Scientist: The binder covers an exposed strand, a neighbouring hydrophobic patch and a loop on an SH3 domain-containing protein from Dyella.

The target sequence is: MFKRLIAIVMFCVLPYLSAQASEESSVAQREDAPVLRAVLQSQCQSNNGYVILSSKAVAPGAAADIGGADESGAFDDLKRRNMSAVSLPGGLSCRGVQLREDKEIQAFSEPLHEVAGKISLGEGWKKMHESLPGATGWMSVSLPGYAPSRDVAVVYVVLHCGSLCGQGAYVYLHRINGQWKALVRFPVWVT

The starting minibinder, 63 residues long, is: MDMKLQAVVDGSEKWVDVRIVDGVAEIFYEGNKIIAPTDKNGKPSFKIAAEFVLKVAKAKEKQ

Co-folded model of the target and the binder:
Amino acid sequence: MFKRLIAIVMFCVLPYLSAQASEESSVAQREDAPVLRAVLQSQCQSNNGYVILSSKAVAPGAAADIGGADESGAFDDLKRRNMSAVSLPGGLSCRGVQLREDKEIQAFSEPLHEVAGKISLGEGWKKMHESLPGATGWMSVSLPGYAPSRDVAVVYVVLHCGSLCGQGAYVYLHRINGQWKALVRFPVWVT
Amino acid sequence: MDMKLQAVVDGSEKWVDVRIVDGVAEIFYEGNKIIAPTDKNGKPSFKIAAEFVLKVAKAKEKQ
Repeated sequence: MFKRLIAIVMFCVLPYLSAQASEESSVAQREDAPVLRAVLQSQCQSNNGYVILSSKAVAPGAAADIGGADESGAFDDLKRRNMSAVSLPGGLSCRGVQLREDKEIQAFSEPLHEVAGKISLGEGWKKMHESLPGATGWMSVSLPGYAPSRDVAVVYVVLHCGSLCGQGAYVYLHRINGQWKALVRFPVWVT
Repeated sequence: MDMKLQAVVDGSEKWVDVRIVDGVAEIFYEGNKIIAPTDKNGKPSFKIAAEFVLKVAKAKEKQ
């Protein structure tokens, strides 16, 4: 009698825990890569070198607060999905974009005396250029936030392109005929 | 209260001009205009602006 109860409990608990974790990861991964590829399309088609894309998602800070500008619910979802350190999906590299481990980028950024989102003048850029020839800058993106319809997404994008060159923006996307398309970029800060 | 957004549909980078007048947003794109509400912070809706851009782009494809 007691052995059957233990076996039933063990059997039910193990599959349930595995299914829960797998389902949550699977949902996040299915849509994120296509959305992020659509955000990166212009960079992927660039003939003017490449940007380094950090493997870690970036969360919008206070300077990127849009308040209640998004009635779709996609911004609220973006905030929820980027509350903790998370990795981007794979398969985002292309001709103009090189996905790199965040620790590789940190090795160049931290000794460069970055303060308040700015790299110190000249030194950080020179060091990155020497270590990564052909790089025109680096960028970070958030995981996408989705509207409840899942036909709308928003992504936060940060680009650093030089000592006094940095910007943050939101990109609004729509799924059209089964394909994600970036429609509008909303700048929220520049340096 | 003027601001600019970038229309990036189909890889083009064209300006979307937004003028905030008396608590509403006048949104201009490619010779077209709409009026939209602002949010509580006086900013235009991302959704309305993006759908306007898409509608104008689709209309131009049919021409």

How do they meet?

Colleague: The binder's first strand and the loop after it run along target residues Ala182 to Phe186, while its helix rests against target side chains including Tyr170, Tyr172 and Phe186. All structures and effects on binding here are computed predictions, not laboratory measurements.

Scientist: What happens with binder edits Asn41 to Asp and Phe46 to Gln?

Colleague: Predicted affinity is far lower, with no reliable placement of the binder. Asn41 only grazes the target loop, but helix residue Phe46 lies against target Ile66, Tyr170, Tyr172 and Phe186. A polar amide probably suits that patch badly, though the two edits aren't separated.

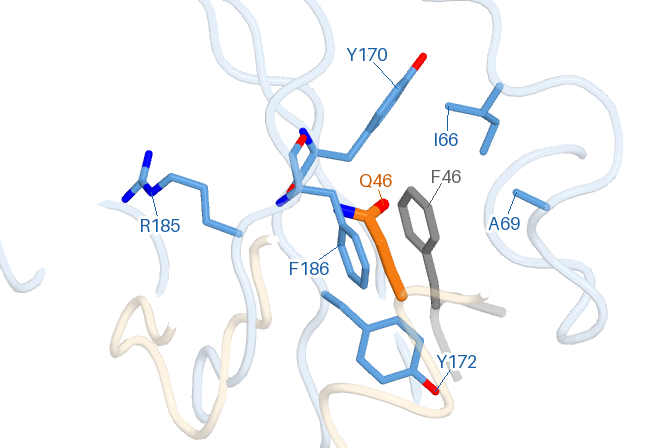
Phe46 to Gln near target Tyr170, Tyr172 and Phe186, with the old side chain gray, the new orange and target residues blue. In every panel, a dashed line is a polar contact in that particular model; the text goes by what most predictions agree on, which may be fewer bonds.

Scientist: And Ala7 to Asn, in the first strand?

Colleague: That candidate is a much poorer predicted binder, and its position is uncertain. Ala7 hardly meets target Leu183, so contacts explain little. Asparagine's weak preference for strands may matter.

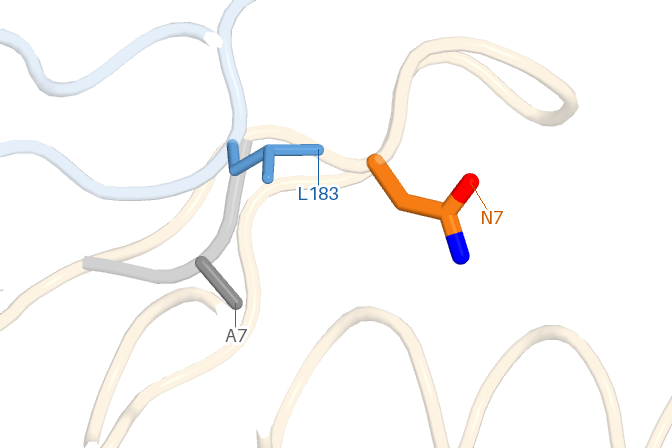
Ala7 to Asn beside target Leu183.

Scientist: What about Val8 to Leu, just past that strand?

Colleague: It is predicted to be strongly beneficial and becomes the baseline, the design later edits build on. Leucine keeps the backbone hydrogen bond to target Leu183 and the contacts from Ala182 to Val184, and also reaches Arg185. Elsewhere, binder Lys43 gains a salt bridge to target Asp65.

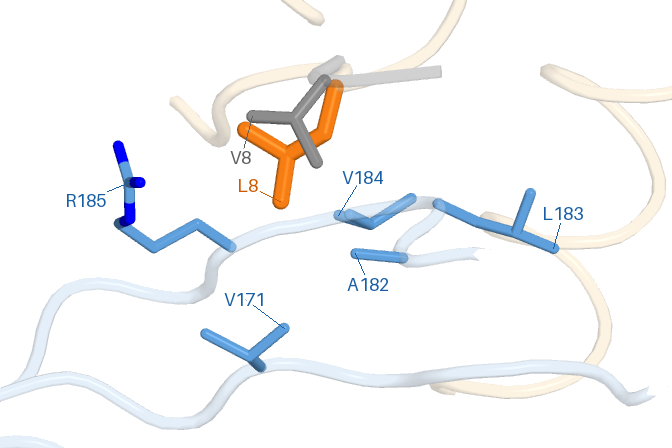
Val8 to Leu along target Ala182 to Arg185.

Scientist: Suppose loop residue Ser45 goes to Ile.

Colleague: The edit is predicted to be neutral, so serine stays. A hydrogen bond to target Glu71 gives way to a faint contact with Ala69, and binder Lys43 loses its salt bridge. Those polar links seem dispensable.

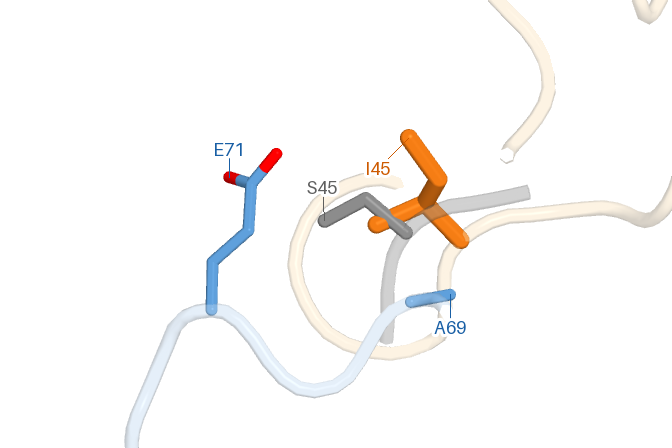
Ser45 to Ile near target Ala69 and Glu71.

Scientist: How about Ala7 to Met with Leu8 to Tyr?

Colleague: Predicted affinity is much lower, and no dependable complex emerges. Leu8 fits closely along the target strand, where a tyrosine ring may be too bulky, but methionine at the lightly contacting position 7 could also contribute.

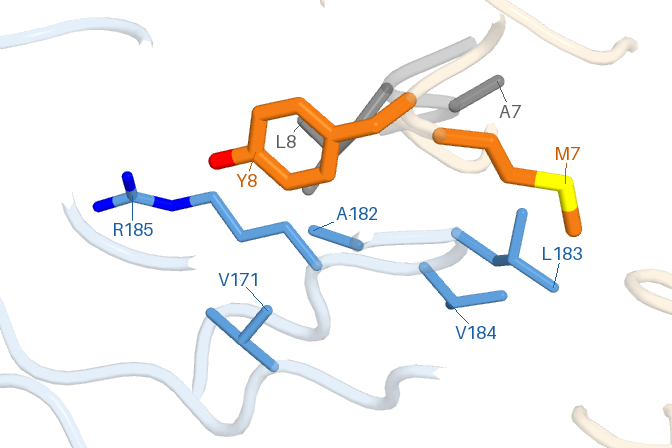
Leu8 to Tyr and Ala7 to Met along target Ala182 to Arg185.

Scientist: What does Phe46 to Glu do?

Colleague: It is predicted to be severely deleterious, leaving the binding arrangement unresolved. The ring contacts target Ile66, Tyr172 and Phe186, and burying a charge among them would probably be costly.

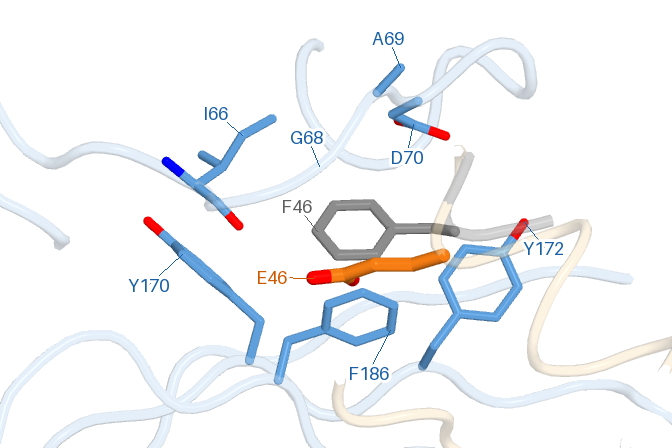
Phe46 to Glu among target Ile66, Tyr172 and Phe186.

Scientist: And Asp39 to Asn together with Phe46 to Met?

Colleague: This is a better predicted binder, and both edits enter the baseline. Methionine keeps target Tyr172 and Phe186 and adds Tyr170, while giving up the target loop. Binder residue 39 trades contact with target Ala69 for a light brush with Gly67 and Gly68. Binder Met3 and Pro44 also gain target Phe186. A flexible hydrophobic chain may settle well among these rings, but neither edit can take sole credit.

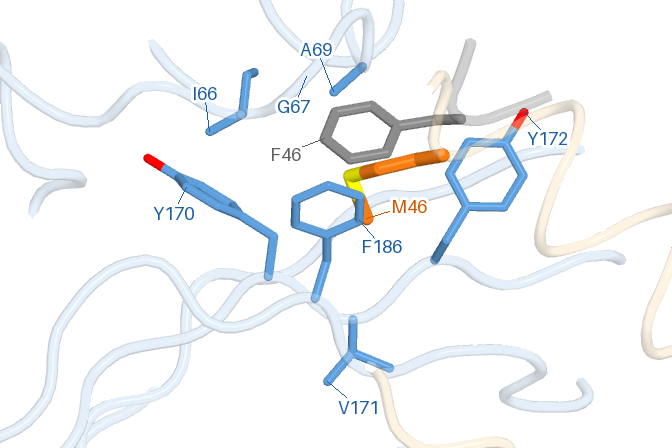
Phe46 to Met beside target Tyr170, Tyr172 and Phe186.

Scientist: What about reversing a strand charge, Lys4 to Glu?

Colleague: Predicted affinity is essentially unchanged, and lysine is kept. Either residue only skims target Pro187, so charge here seems to matter little.

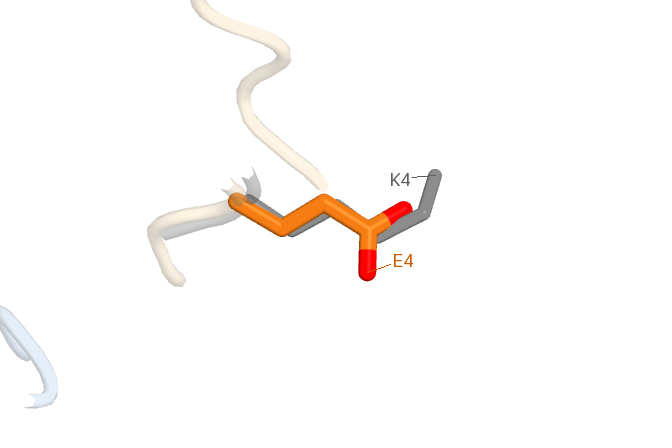
Lys4 to Glu, with no target residue close enough to draw.

Scientist: What comes of Glu13 to Asn with Met46 to Phe?

Colleague: The pair makes a poorer predicted binder. Loop residue 13 loses its salt bridge to target Arg185. Phenylalanine keeps methionine's partners and adds target Ile66 and Phe75, so more contacts need not help. Either the lost charge pair or the returning ring could be responsible.

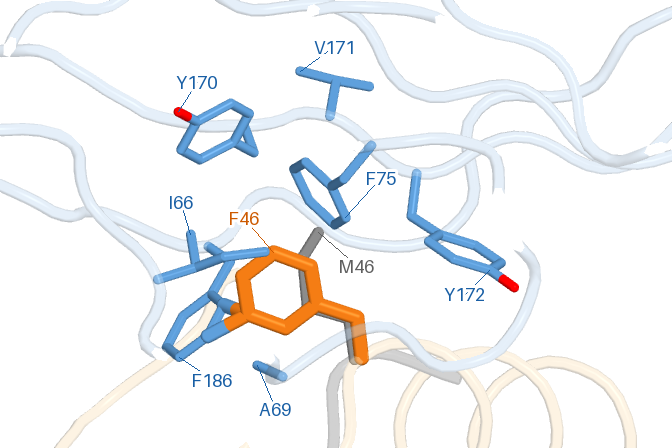
Met46 to Phe among target Ile66, Phe75, Tyr170, Tyr172 and Phe186.

Scientist: And Leu8 to Val, the starting residue?

Colleague: Predicted affinity is higher, making this the baseline. Valine retains leucine's target partners, including Arg185. Binder Asp10 gains a salt bridge to target Lys181, and binder Glu13 a hydrogen bond to target Ser42. Since leucine wins the earlier comparison, the preference seems to depend on the rest of the binder, now carrying Asn39 and Met46.

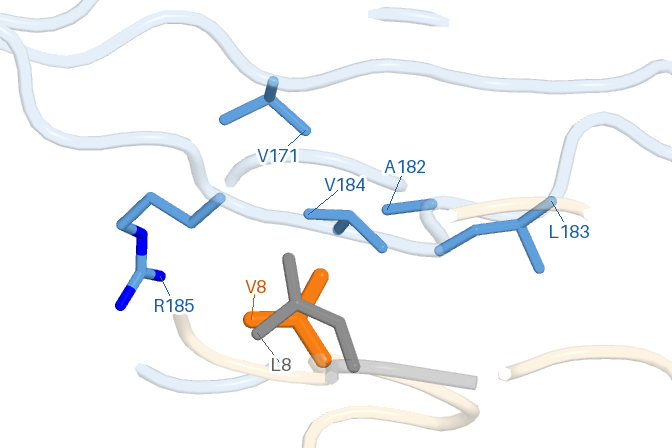
Leu8 to Val along target Ala182 to Arg185.

Scientist: How do Gln6 to Leu and Ala7 to Asn fare?

Colleague: Together they are predicted to be strongly deleterious. Leucine keeps the backbone pairing with target Arg185 but cannot make glutamine's side-chain hydrogen bond to it, and binder Glu13 loses target Ser42. Residue 7 still hardly meets the target, yet Asn7 alone does badly in the starting design, so the cost of Leu6 is unclear.

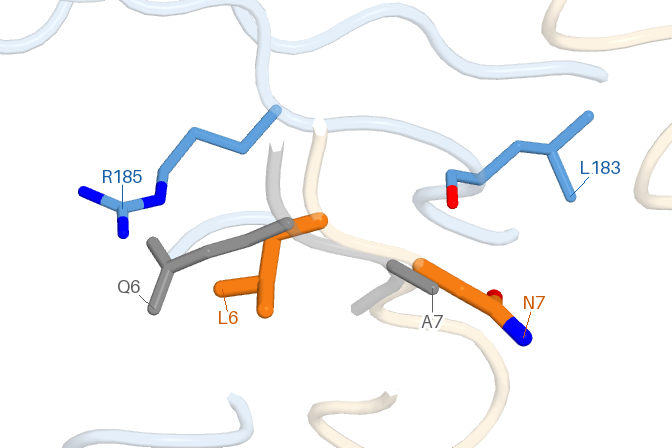
Gln6 to Leu and Ala7 to Asn beside target Leu183 and Arg185.

Scientist: What if Ala7 to Asn comes with Pro44 to Phe?

Colleague: The candidate is a far poorer predicted binder and cannot be placed with confidence. Pro44 lightly touches target Gly67 and Phe186. Replacing it may loosen the binder's loop, but Asn7 could account for the result.

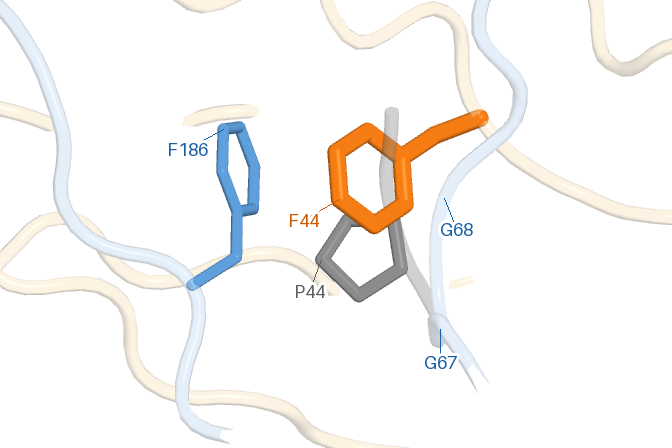
Pro44 to Phe near target Gly67, Gly68 and Phe186.

Scientist: In the helix, what about Val53 to Asn?

Colleague: Predicted affinity is much lower, without a trustworthy complex. Val53 rests on target Val184, and an amide there would probably shed water without finding hydrogen-bond partners.

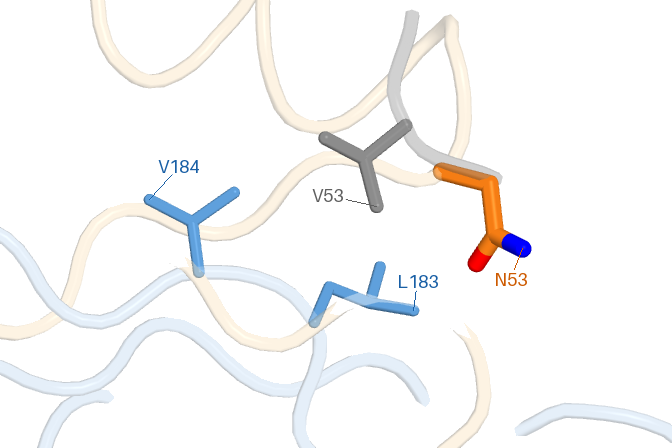
Val53 to Asn beside target Leu183 and Val184.

Scientist: And Gly11 to Ser, in the loop after the first strand?

Colleague: It is predicted to be deleterious. Glycine just brushes the target helix, whereas serine hydrogen-bonds to target Gln41. However, binder Asp10 and Glu13 lose their links to target Lys181 and Ser42. Glycine may allow a turn that positions both neighbours.

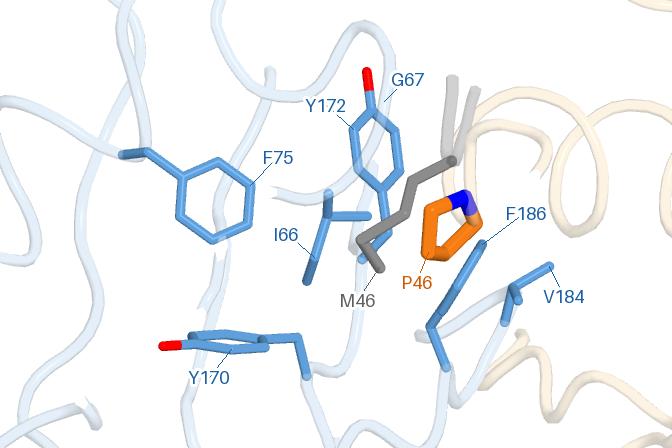
Met46 to Pro among target Ile66, Tyr170, Tyr172 and Phe186.



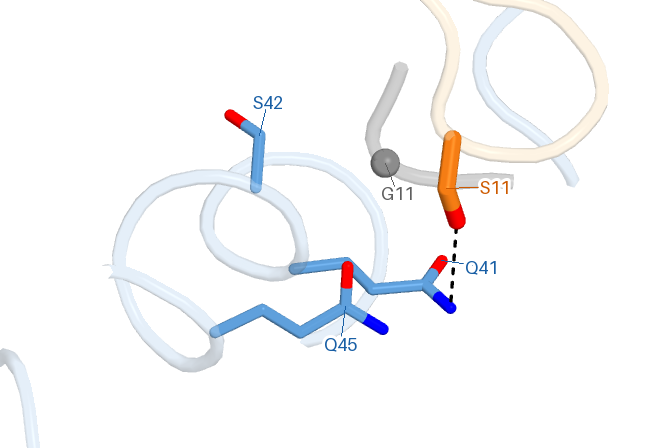
Gly11 to Ser near target Gln41, Ser42 and Gln45.

Scientist: What about Met46 to Pro, which comes just before that serine candidate, on the same baseline?

Colleague: It gives a far poorer predicted binder with no settled position. Methionine here reaches target Ile66, Tyr170, Tyr172 and Phe186. Proline is probably too short to fill that space and may distort the backbone.

Scientist: What does Leu5 to Glu do in the strand?

Colleague: Predicted affinity is far lower, and the binder's placement is unreliable. Leucine covers target Val184 and Phe186, a nonpolar surface that probably offers a carboxylate nothing in return for burial.

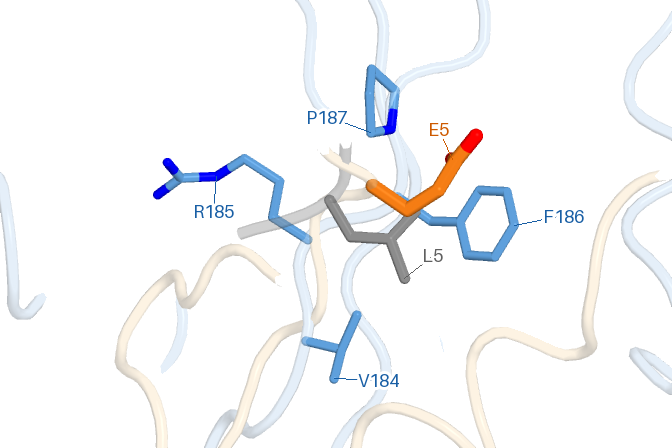
Leu5 to Glu beside target Val184 and Phe186.

Scientist: How about Ala50 to Ile, in the helix?

Colleague: That edit is predicted to be highly deleterious, with no convincing complex. Alanine sits against target Tyr172 and Leu183. Isoleucine is also hydrophobic, so its branched bulk is the likelier problem, perhaps holding the helix off the target.

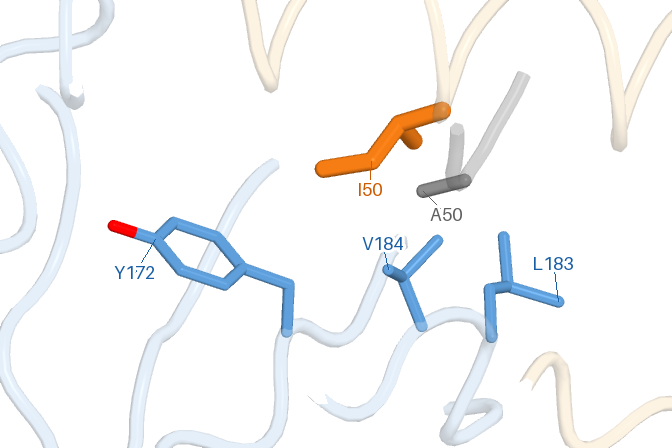
Ala50 to Ile beside target Tyr172 and Leu183.

Scientist: And Met3 to Ile with Ala7 to Asn?

Colleague: This candidate is a much poorer predicted binder. Met3 has no steady target contact, and both new strand residues make only glancing ones. The binder shifts, its Lys47 reaching target Ile66 and Gly67 while its Leu5, Asp10 and Glu13 lose target Val184, Lys181 and Ser42, respectively. Asn7 is again a plausible cause, though Ile3 isn't tested alone.

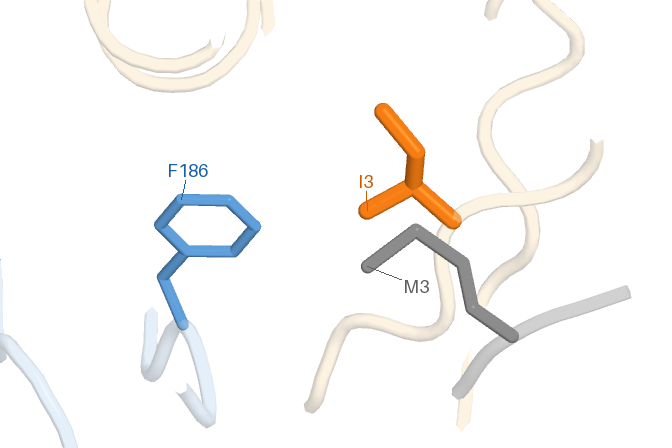
Met3 to Ile near target Phe186.

Scientist: Which design is best overall?

Colleague: The one carrying Asp39 to Asn and Phe46 to Met, with position 8 back at valine. It is a far better predicted binder than the start, with a confidently modelled interface.

Its sequence is: MDMKLQAVVDGSEKWVDVRIVDGVAEIFYEGNKIIAPTNKNGKPSMKIAAEFVLKVAKAKEKQ

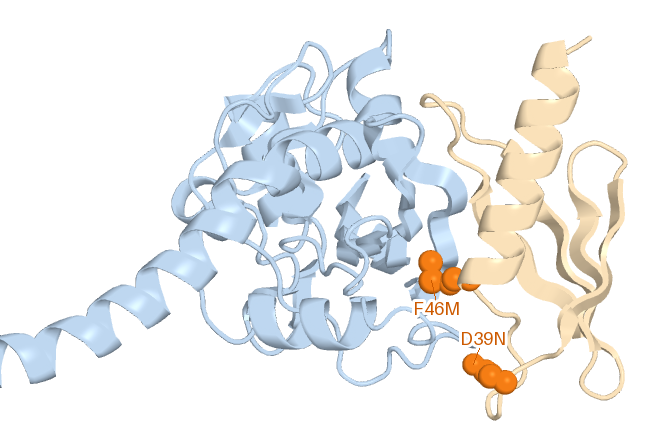
The final complex, with the target pale blue, the binder pale orange and the changed side chains, Asn39 and Met46, as orange spheres.

Scientist: So what does this target want from a binder?

Colleague: The predictions favor backbone pairing with target Leu183 and Arg185, through binder positions 8 and 6, beside a closely fitted hydrophobic face. On the binder, that means Leu5 and Val53 over target Val184, valine or leucine at 8 depending on context, a small Ala50, and a sizeable nonpolar residue at 46, with methionine doing best alongside Asn39. At the rim, the favored design keeps Gly11, with Asp10 and Glu13 facing target Lys181 and Arg185.

They disfavor polar or charged replacements at binder positions 5, 46 and 53, proline at 46, bulk at 50 and asparagine at 7. Positions 4 and 45 appear more tolerant.